Substitutions in a nanobody designed against the toxin HicA

The target is HicA from an Actinomycetes bacterium, the toxin of a bacterial toxin–antitoxin pair. Its site comprises helices near both ends of the chain, a neighbouring strand and loops, and the C-terminal tail. All structures and outcomes described here are computational predictions, and none has been measured experimentally.

Target sequence: MKKIEKSLRNLRNNPENAQFAELLAVCVYFFGKPHRHGGSHIVFRTGLLEDPRIVIQARGKSAMGYQVRQLLMLIDKMERDSSHD

Starting nanobody: QVQLVESGGGLVQAGDSLRLSCAASGRTLSYYPVGWFRQALGKEREFVAVILPGGDSTYYTDSVKGRFTISRDNAKNTVYLQMNSLKPEDTAVYYCARIRPLILDLSRLRENVDYWGQGTQVTVSS

The predicted pose of the binder on its target:
Amino acid sequence: MKKIEKSLRNLRNNPENAQFAELLAVCVYFFGKPHRHGGSHIVFRTGLLEDPRIVIQARGKSAMGYQVRQLLMLIDKMERDSSHD
Amino acid sequence: QVQLVESGGGLVQAGDSLRLSCAASGRTLSYYPVGWFRQALGKEREFVAVILPGGDSTYYTDSVKGRFTISRDNAKNTVYLQMNSLKPEDTAVYYCARIRPLILDLSRLRENVDYWGQGTQVTVSS
């Protein structure tokens, strides 16, 4: 269970050099089982009206930095909503 | 505001089953870990079960493994605890809890609860 916190910290510390496995693990934690779409694309339903889907794609063992940043922005949005509840 | 309302508690005999429900109003549970805790008379509130936001990962305290099942229905904004093969030692007030995301150490879940429900009494007689 601690592994997801560490993975998110790694993504935040260095999004441009992140491992795809860590991006995937954090997505699965928040959004559940993905749908494979178009072969190389992995799609998650977020349940958010403004950002209903997030798409990720591996480049070898690496994540694409902009996808990591997209995930981090969604997480930051969710955390702000949690603290204002 | 989020309000958590537990239901389904009651008095049952050892070996019986109960299903607890936790319905949330105001805001979604979908992106939060949601847990069940229980507090027996004279004891501290203890962790029972947690389900992660994605719905696929569940964790249980050892004394309830194989007997209790946590699940969620995000469309109904509700989390459930199915309690089978109940024992007198399961007697407690059961609390639903919405937990801050990203706090994943089971030993730290209680201190990171955002919102507690009011609790529902479960009493298991022999």

Residues are numbered sequentially along each chain, not by an antibody scheme. Substitutions are always in the nanobody, and HicA residues are marked as the target's. Each mutant is built on and compared with the incumbent, the best design up to that point.

Mutant 1. R27T replaces a CDR1 arginine that lies against the target's terminal D85 and forms a salt bridge with it. By the model, the mutant is less likely to bind, and the starting design stays. No reliable pose emerges. Threonine is short and neutral, so the missing charge pair is a plausible cause in this background.

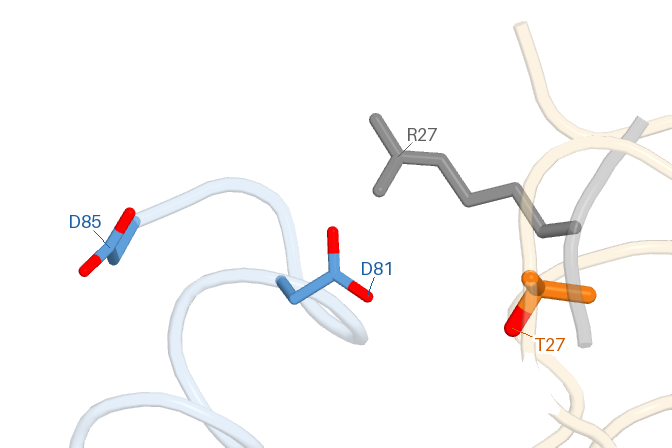
R27T near target D81 and D85, with the old side chain gray, the new one orange and target residues blue. These views use one predicted model apiece and draw its polar contacts as dashes; the description keeps to bonds found in a majority of the models.

Mutant 2. R27T is combined with D105N, which neutralises a CDR3 aspartate resting against target K2. The pair lowers the predicted likelihood of binding and is dropped. The docking is uncertain, and since R27T alone also does worse, little can be concluded about the asparagine.

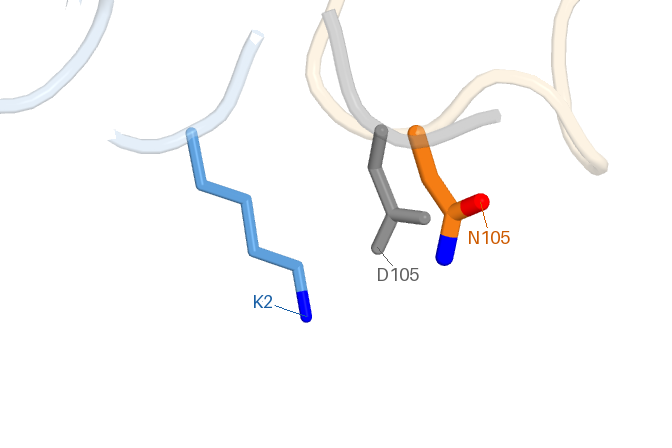
D105N beside target K2.

Mutant 3. R27T now accompanies P101R, at a CDR3 proline that contacts target F30. This mutant is less likely to bind in the model and is not kept. Its placement is unresolved, and the lost salt bridge could explain the result without any harm from R101.

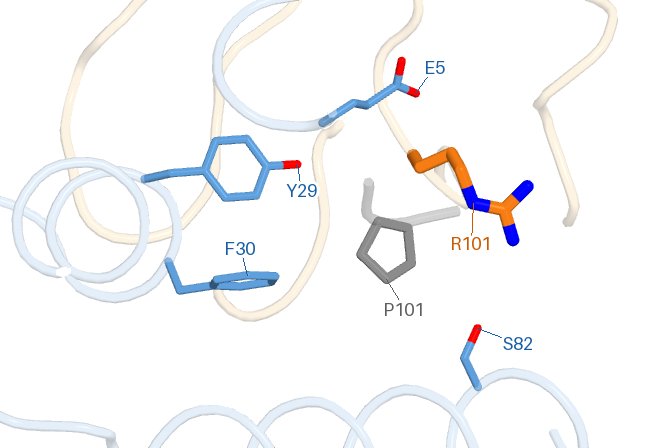
P101R overlaid on the earlier pose, with target E5, Y29, F30 and S82.

Mutant 4. L52T shortens a CDR2 leucine lying on target M1 and Y29, and D105N alters the residue next to target K2. The model finds binding more likely, making this the incumbent. T52 keeps the contact with target Y29, while N105 only grazes target E5. Nanobody Y59 gains a hydrogen bond to the backbone of target M1, but Y31 loses its bonds to the backbone of target T46 and L48. The smaller residue may let CDR2 settle differently, although neither substitution can be credited alone.

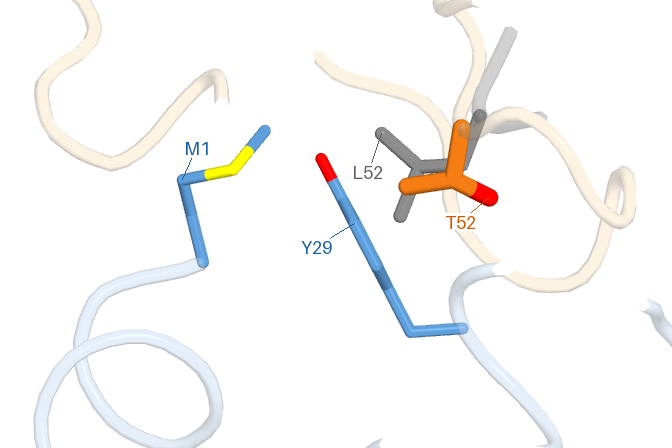
L52T with target M1 and Y29.

Mutant 5. L102E and L104F change CDR3 leucines, the first seated on target F30, I75 and E79, the second on target E5. Binding becomes much less likely by the model, and both are discarded. No dependable complex is obtained. A carboxylate at 102 would sit on a largely nonpolar surface beside an acidic residue, which probably disfavours it; the bulkier F104 may also contribute.

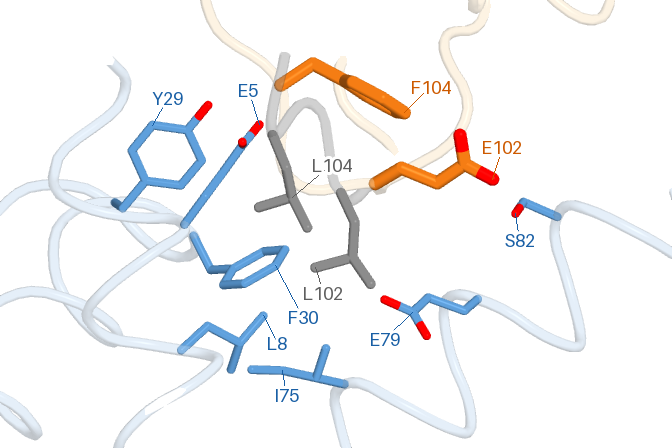
L102E and L104F among target E5, L8, Y29, F30, I75, E79 and S82.

Mutant 6. R27L removes the charge paired with target D85. Y59P replaces a CDR2 tyrosine that touches target M1 and hydrogen-bonds to its backbone, and N105K puts a lysine where asparagine brushes target E5. The incumbent stands, as the mutant is predicted to be less likely to bind. Its pose is indeterminate. Leucine cannot form a salt bridge and proline may distort the strand around 59, but these effects cannot be separated.

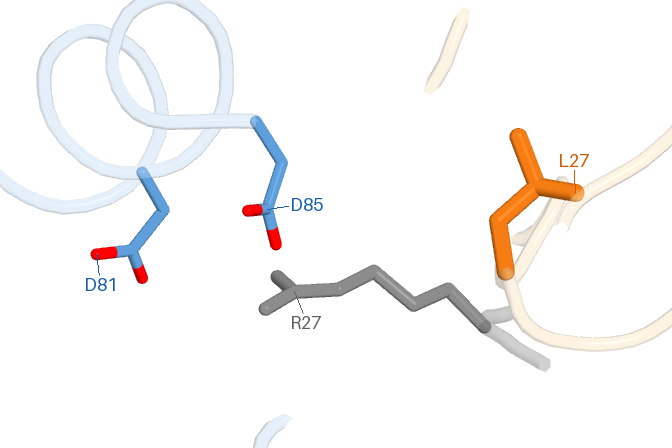
R27L superimposed on the earlier pose, near target D81 and D85.

Mutant 7. Y32A trims a CDR1 tyrosine in faint contact with target M78 and S82. G54L adds a side chain to the CDR2 glycine whose backbone hydrogen-bonds to that of target Y29, and Y59T shortens the residue on target M1. The modelled chance of binding falls sharply, and the set is rejected. No convincing pose remains. Glycine permits close backbone approach and unusual turn geometry, either of which leucine could spoil, though the lost aromatic rings may matter too.

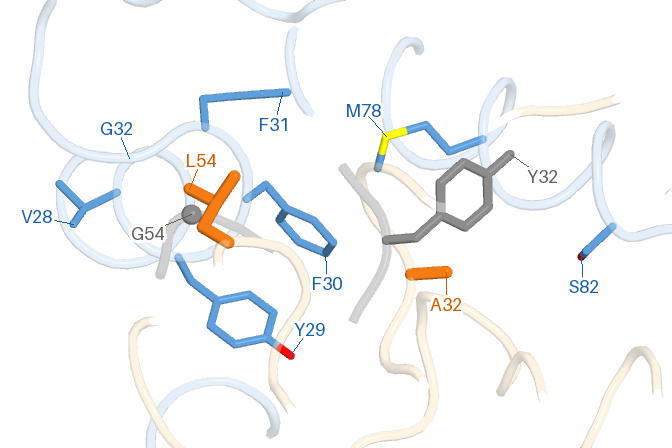
G54L and Y32A with target V28 to G32, M78 and S82.

Mutant 8. R27T is tested alone on the T52/N105 incumbent, where R27 still pairs with target D85. The model judges it less likely to bind, so arginine is retained. The complex is poorly defined, suggesting that this background also relies on the salt bridge.

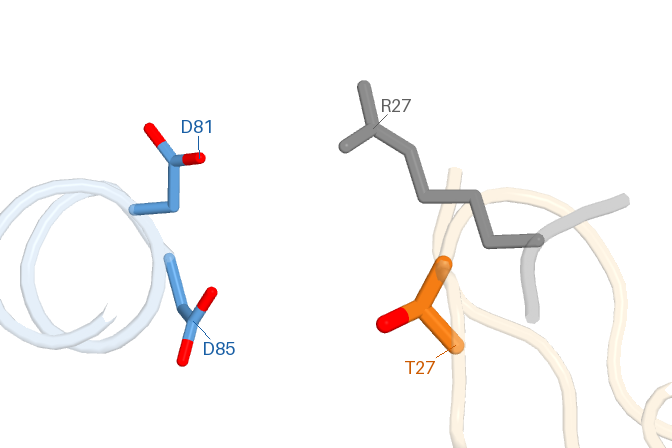
R27T beside target D81 and D85.

Mutant 9. R27Y and G54F place aromatic rings at the salt bridge to target D85 and the backbone contact with target Y29. The result is far less likely to bind, by the model, and is set aside without a trustworthy pose. The drop exceeds that for R27T alone, which is consistent with a lack of room at 54, although Y27 could share responsibility.

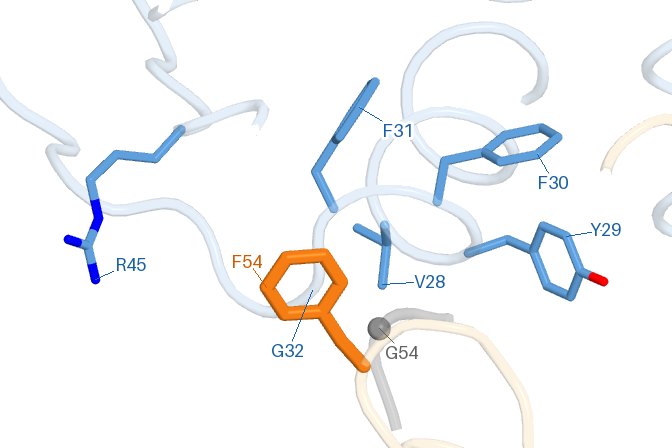
G54F with target V28 to G32 and R45.

Mutant 10. L104P replaces the CDR3 leucine lying against target E5. The predicted likelihood of binding is essentially unchanged, and the incumbent is kept. P104 makes only glancing contact with target K2 and E5. Nanobody Y59 loses its hydrogen bond to target M1, and L102 its contact with target I75. Neither these interactions nor the leucine at 104 appears essential.

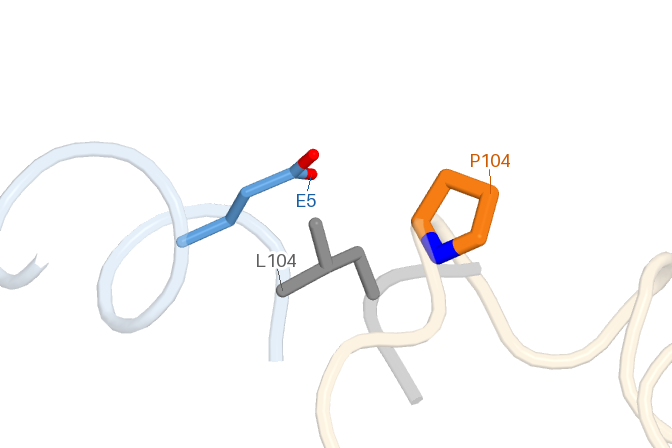
L104P near target E5, with the old binder overlaid on the new pose.

Mutant 11. G54I alters the glycine bonded to target Y29, L104R the leucine on target E5, and Y115L a CDR3 tyrosine resting on target D85. In the model this combination is much less likely to bind, and it goes no further. It cannot be placed with confidence. Arginine might have complemented target E5, but any benefit is hidden, perhaps by the β-branched isoleucine crowding the CDR2 turn.

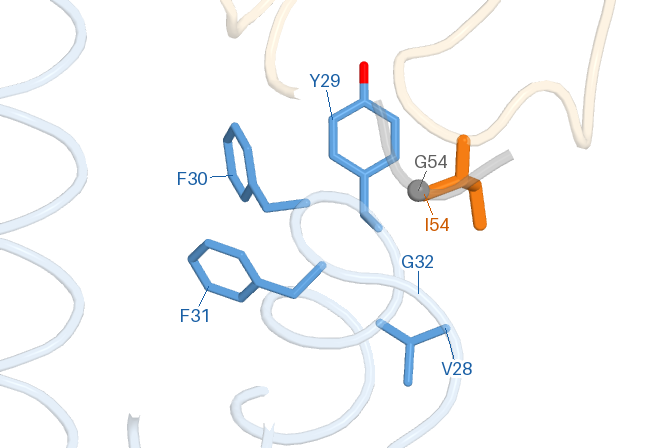
G54I beside target V28 to G32.

Mutant 12. R27S removes the salt bridge to target D85, Y31D replaces a CDR1 ring lying on target L48 and M78, and G54S adds a small side chain at the contact with target Y29. The model rates binding far less likely, leaving the incumbent in place. The pose is again uncertain. Aspartate is a poor chemical match for leucine and methionine. Every mutant lacking G54 has fared much worse, which suggests a need for glycine, though none changes it alone.

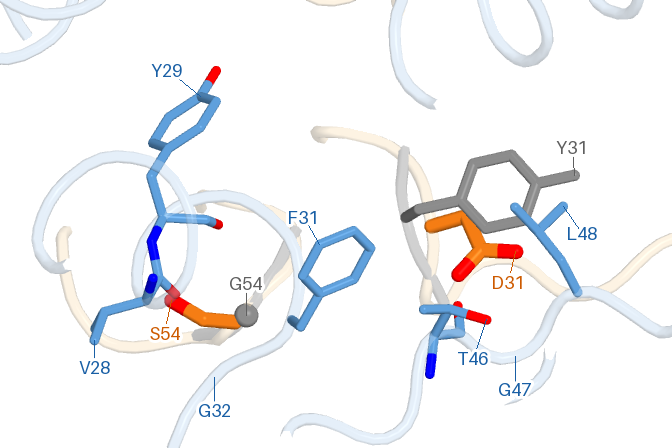
Y31D and G54S overlaid on the earlier pose, with target V28, Y29, F31, G32 and T46 to L48.

Mutant 13. Y32R replaces the tyrosine that skims target M78 and S82, while I99A shrinks a CDR3 residue with no persistent target contact. This mutant is more likely to bind by the model and becomes the incumbent. R32 hydrogen-bonds to target S82, A99 remains off the interface, and the backbone of nanobody I103 gains a hydrogen bond to target Y29. Arginine plausibly suits the acidic, polar end of the target's last helix, and alanine may let CDR3 reseat; their shares are unknown.

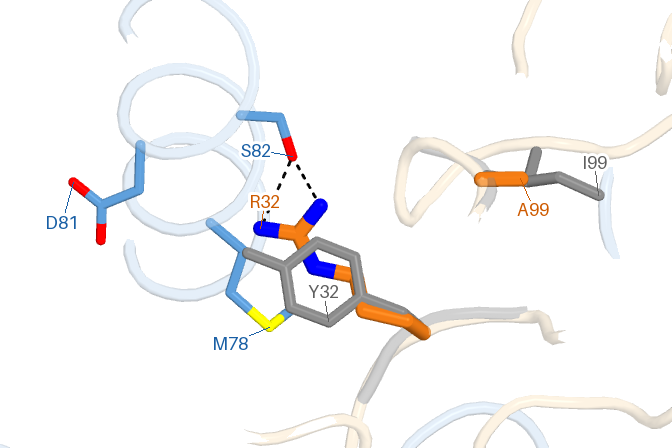
Y32R and I99A with target M78, D81 and S82.

Mutant 14. L102A cuts back the leucine on target F30, I75 and E79, and L104Q makes the residue on target E5 and Y29 polar. A large fall in the predicted likelihood of binding rules the pair out. No stable placement is found. Because 104 earlier tolerated proline, lost hydrophobic packing at 102 is the likelier cause, as in mutant 5, although 102 is never changed alone.

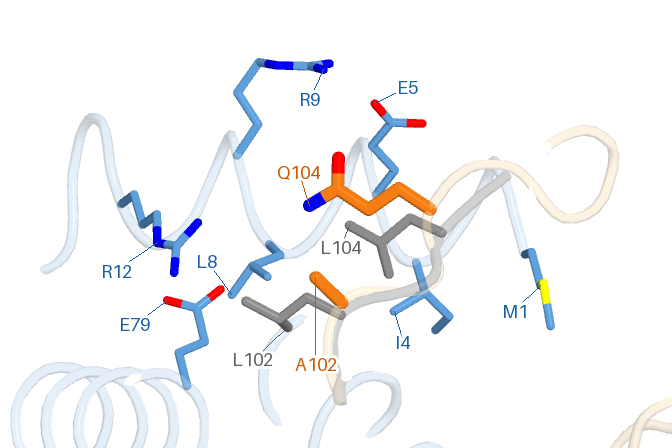
L102A and L104Q superimposed on the earlier pose, with target M1, I4, E5, L8, R9, R12 and E79.

Mutant 15. R27T is applied to the R32/A99 incumbent, in which R27 still forms its salt bridge with target D85. This time the model finds the mutant more likely to bind, and it is adopted. T27 has only marginal contact with target D85, and nanobody Y31 gains a hydrogen bond to target D81. R32 may now supply the positive charge that the target's acidic tail favours, making R27 dispensable. The contrast with mutants 1 and 8 shows how a substitution depends on its background.

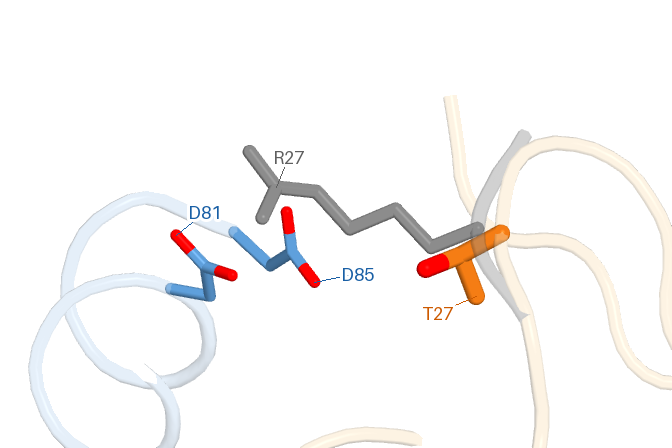
R27T with target D81 and D85.

Mutant 16. T52V swaps a hydroxyl for a methyl group on the residue touching target Y29, and A99I restores isoleucine at a position without lasting target contact. The mutant is much less likely to bind, according to the model, and is abandoned. It yields no credible pose, and the contacts do not explain so large a drop. Earlier incumbents carried I99, so any harm from it probably depends on its current neighbours.

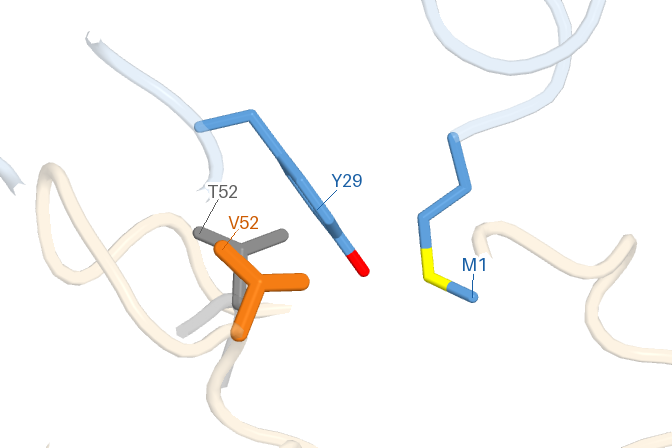
T52V beside target M1 and Y29.

Mutant 17. S30R lengthens a CDR1 serine that lightly touches target T46 and G47. P101R replaces the proline now lying on target M78, and L109F enlarges a CDR3 residue with no regular target contact. By the model, binding is far more likely, and the mutant takes over as incumbent. The pose shifts: R30 rests on target G47, while R101 and F109 make no sustained target contact. Nanobody Y31 trades its bond to target D81 for hydrogen bonds to the backbone of target T46 and G47. R32 packs against target S82 and gives up a salt bridge with target D85, and Y59 loses its bond to target M1. Better seating of CDR1 may underlie the gain, but no single substitution is isolated.

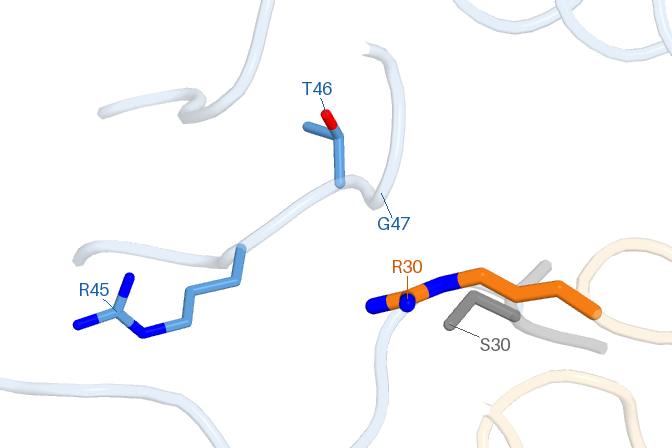
S30R with target R45, T46 and G47.

Mutant 17 is the best design overall, with a confidently modelled interface and a far higher predicted likelihood of binding than the start. It carries R27T, S30R, Y32R, L52T, I99A, P101R, D105N and L109F.

Final nanobody: QVQLVESGGGLVQAGDSLRLSCAASGTTLRYRPVGWFRQALGKEREFVAVITPGGDSTYYTDSVKGRFTISRDNAKNTVYLQMNSLKPEDTAVYYCARARRLILNLSRFRENVDYWGQGTQVTVSS

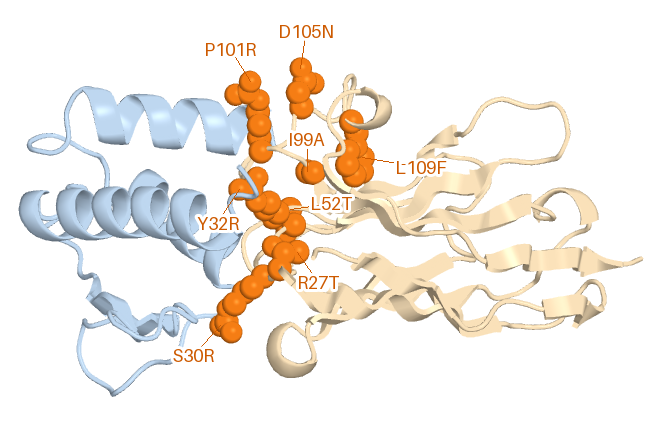
The final complex, with the target pale blue, the nanobody pale orange and side chains that differ from the start as orange spheres.

The predictions favor a binder that covers the patch around target Y29 and F30 with nonpolar side chains. Nanobody L102 lies on target F30 and E79, I103 on target I4, E5, L8, Y29 and F30, and P53 on both aromatic rings. Beside them, the model prefers T52 together with A99, and glycine at 54 for its backbone bond to target Y29.

In CDR1, the favored arrangement has Y31 packing on target L48 and M78 and bonding to the backbone of target T46 to L48, with R30 alongside. Arginine at 32 pairs with target E79 and hydrogen-bonds to target S82, while nanobody R98, D114 and Y115 hold the tail at target S82 and H84. The predictions argue against a side chain at 54, an acidic or very small residue at 102, and aspartate at 31, though each was tested only in combination. They favor giving up R27 only once R32 and A99 are in place.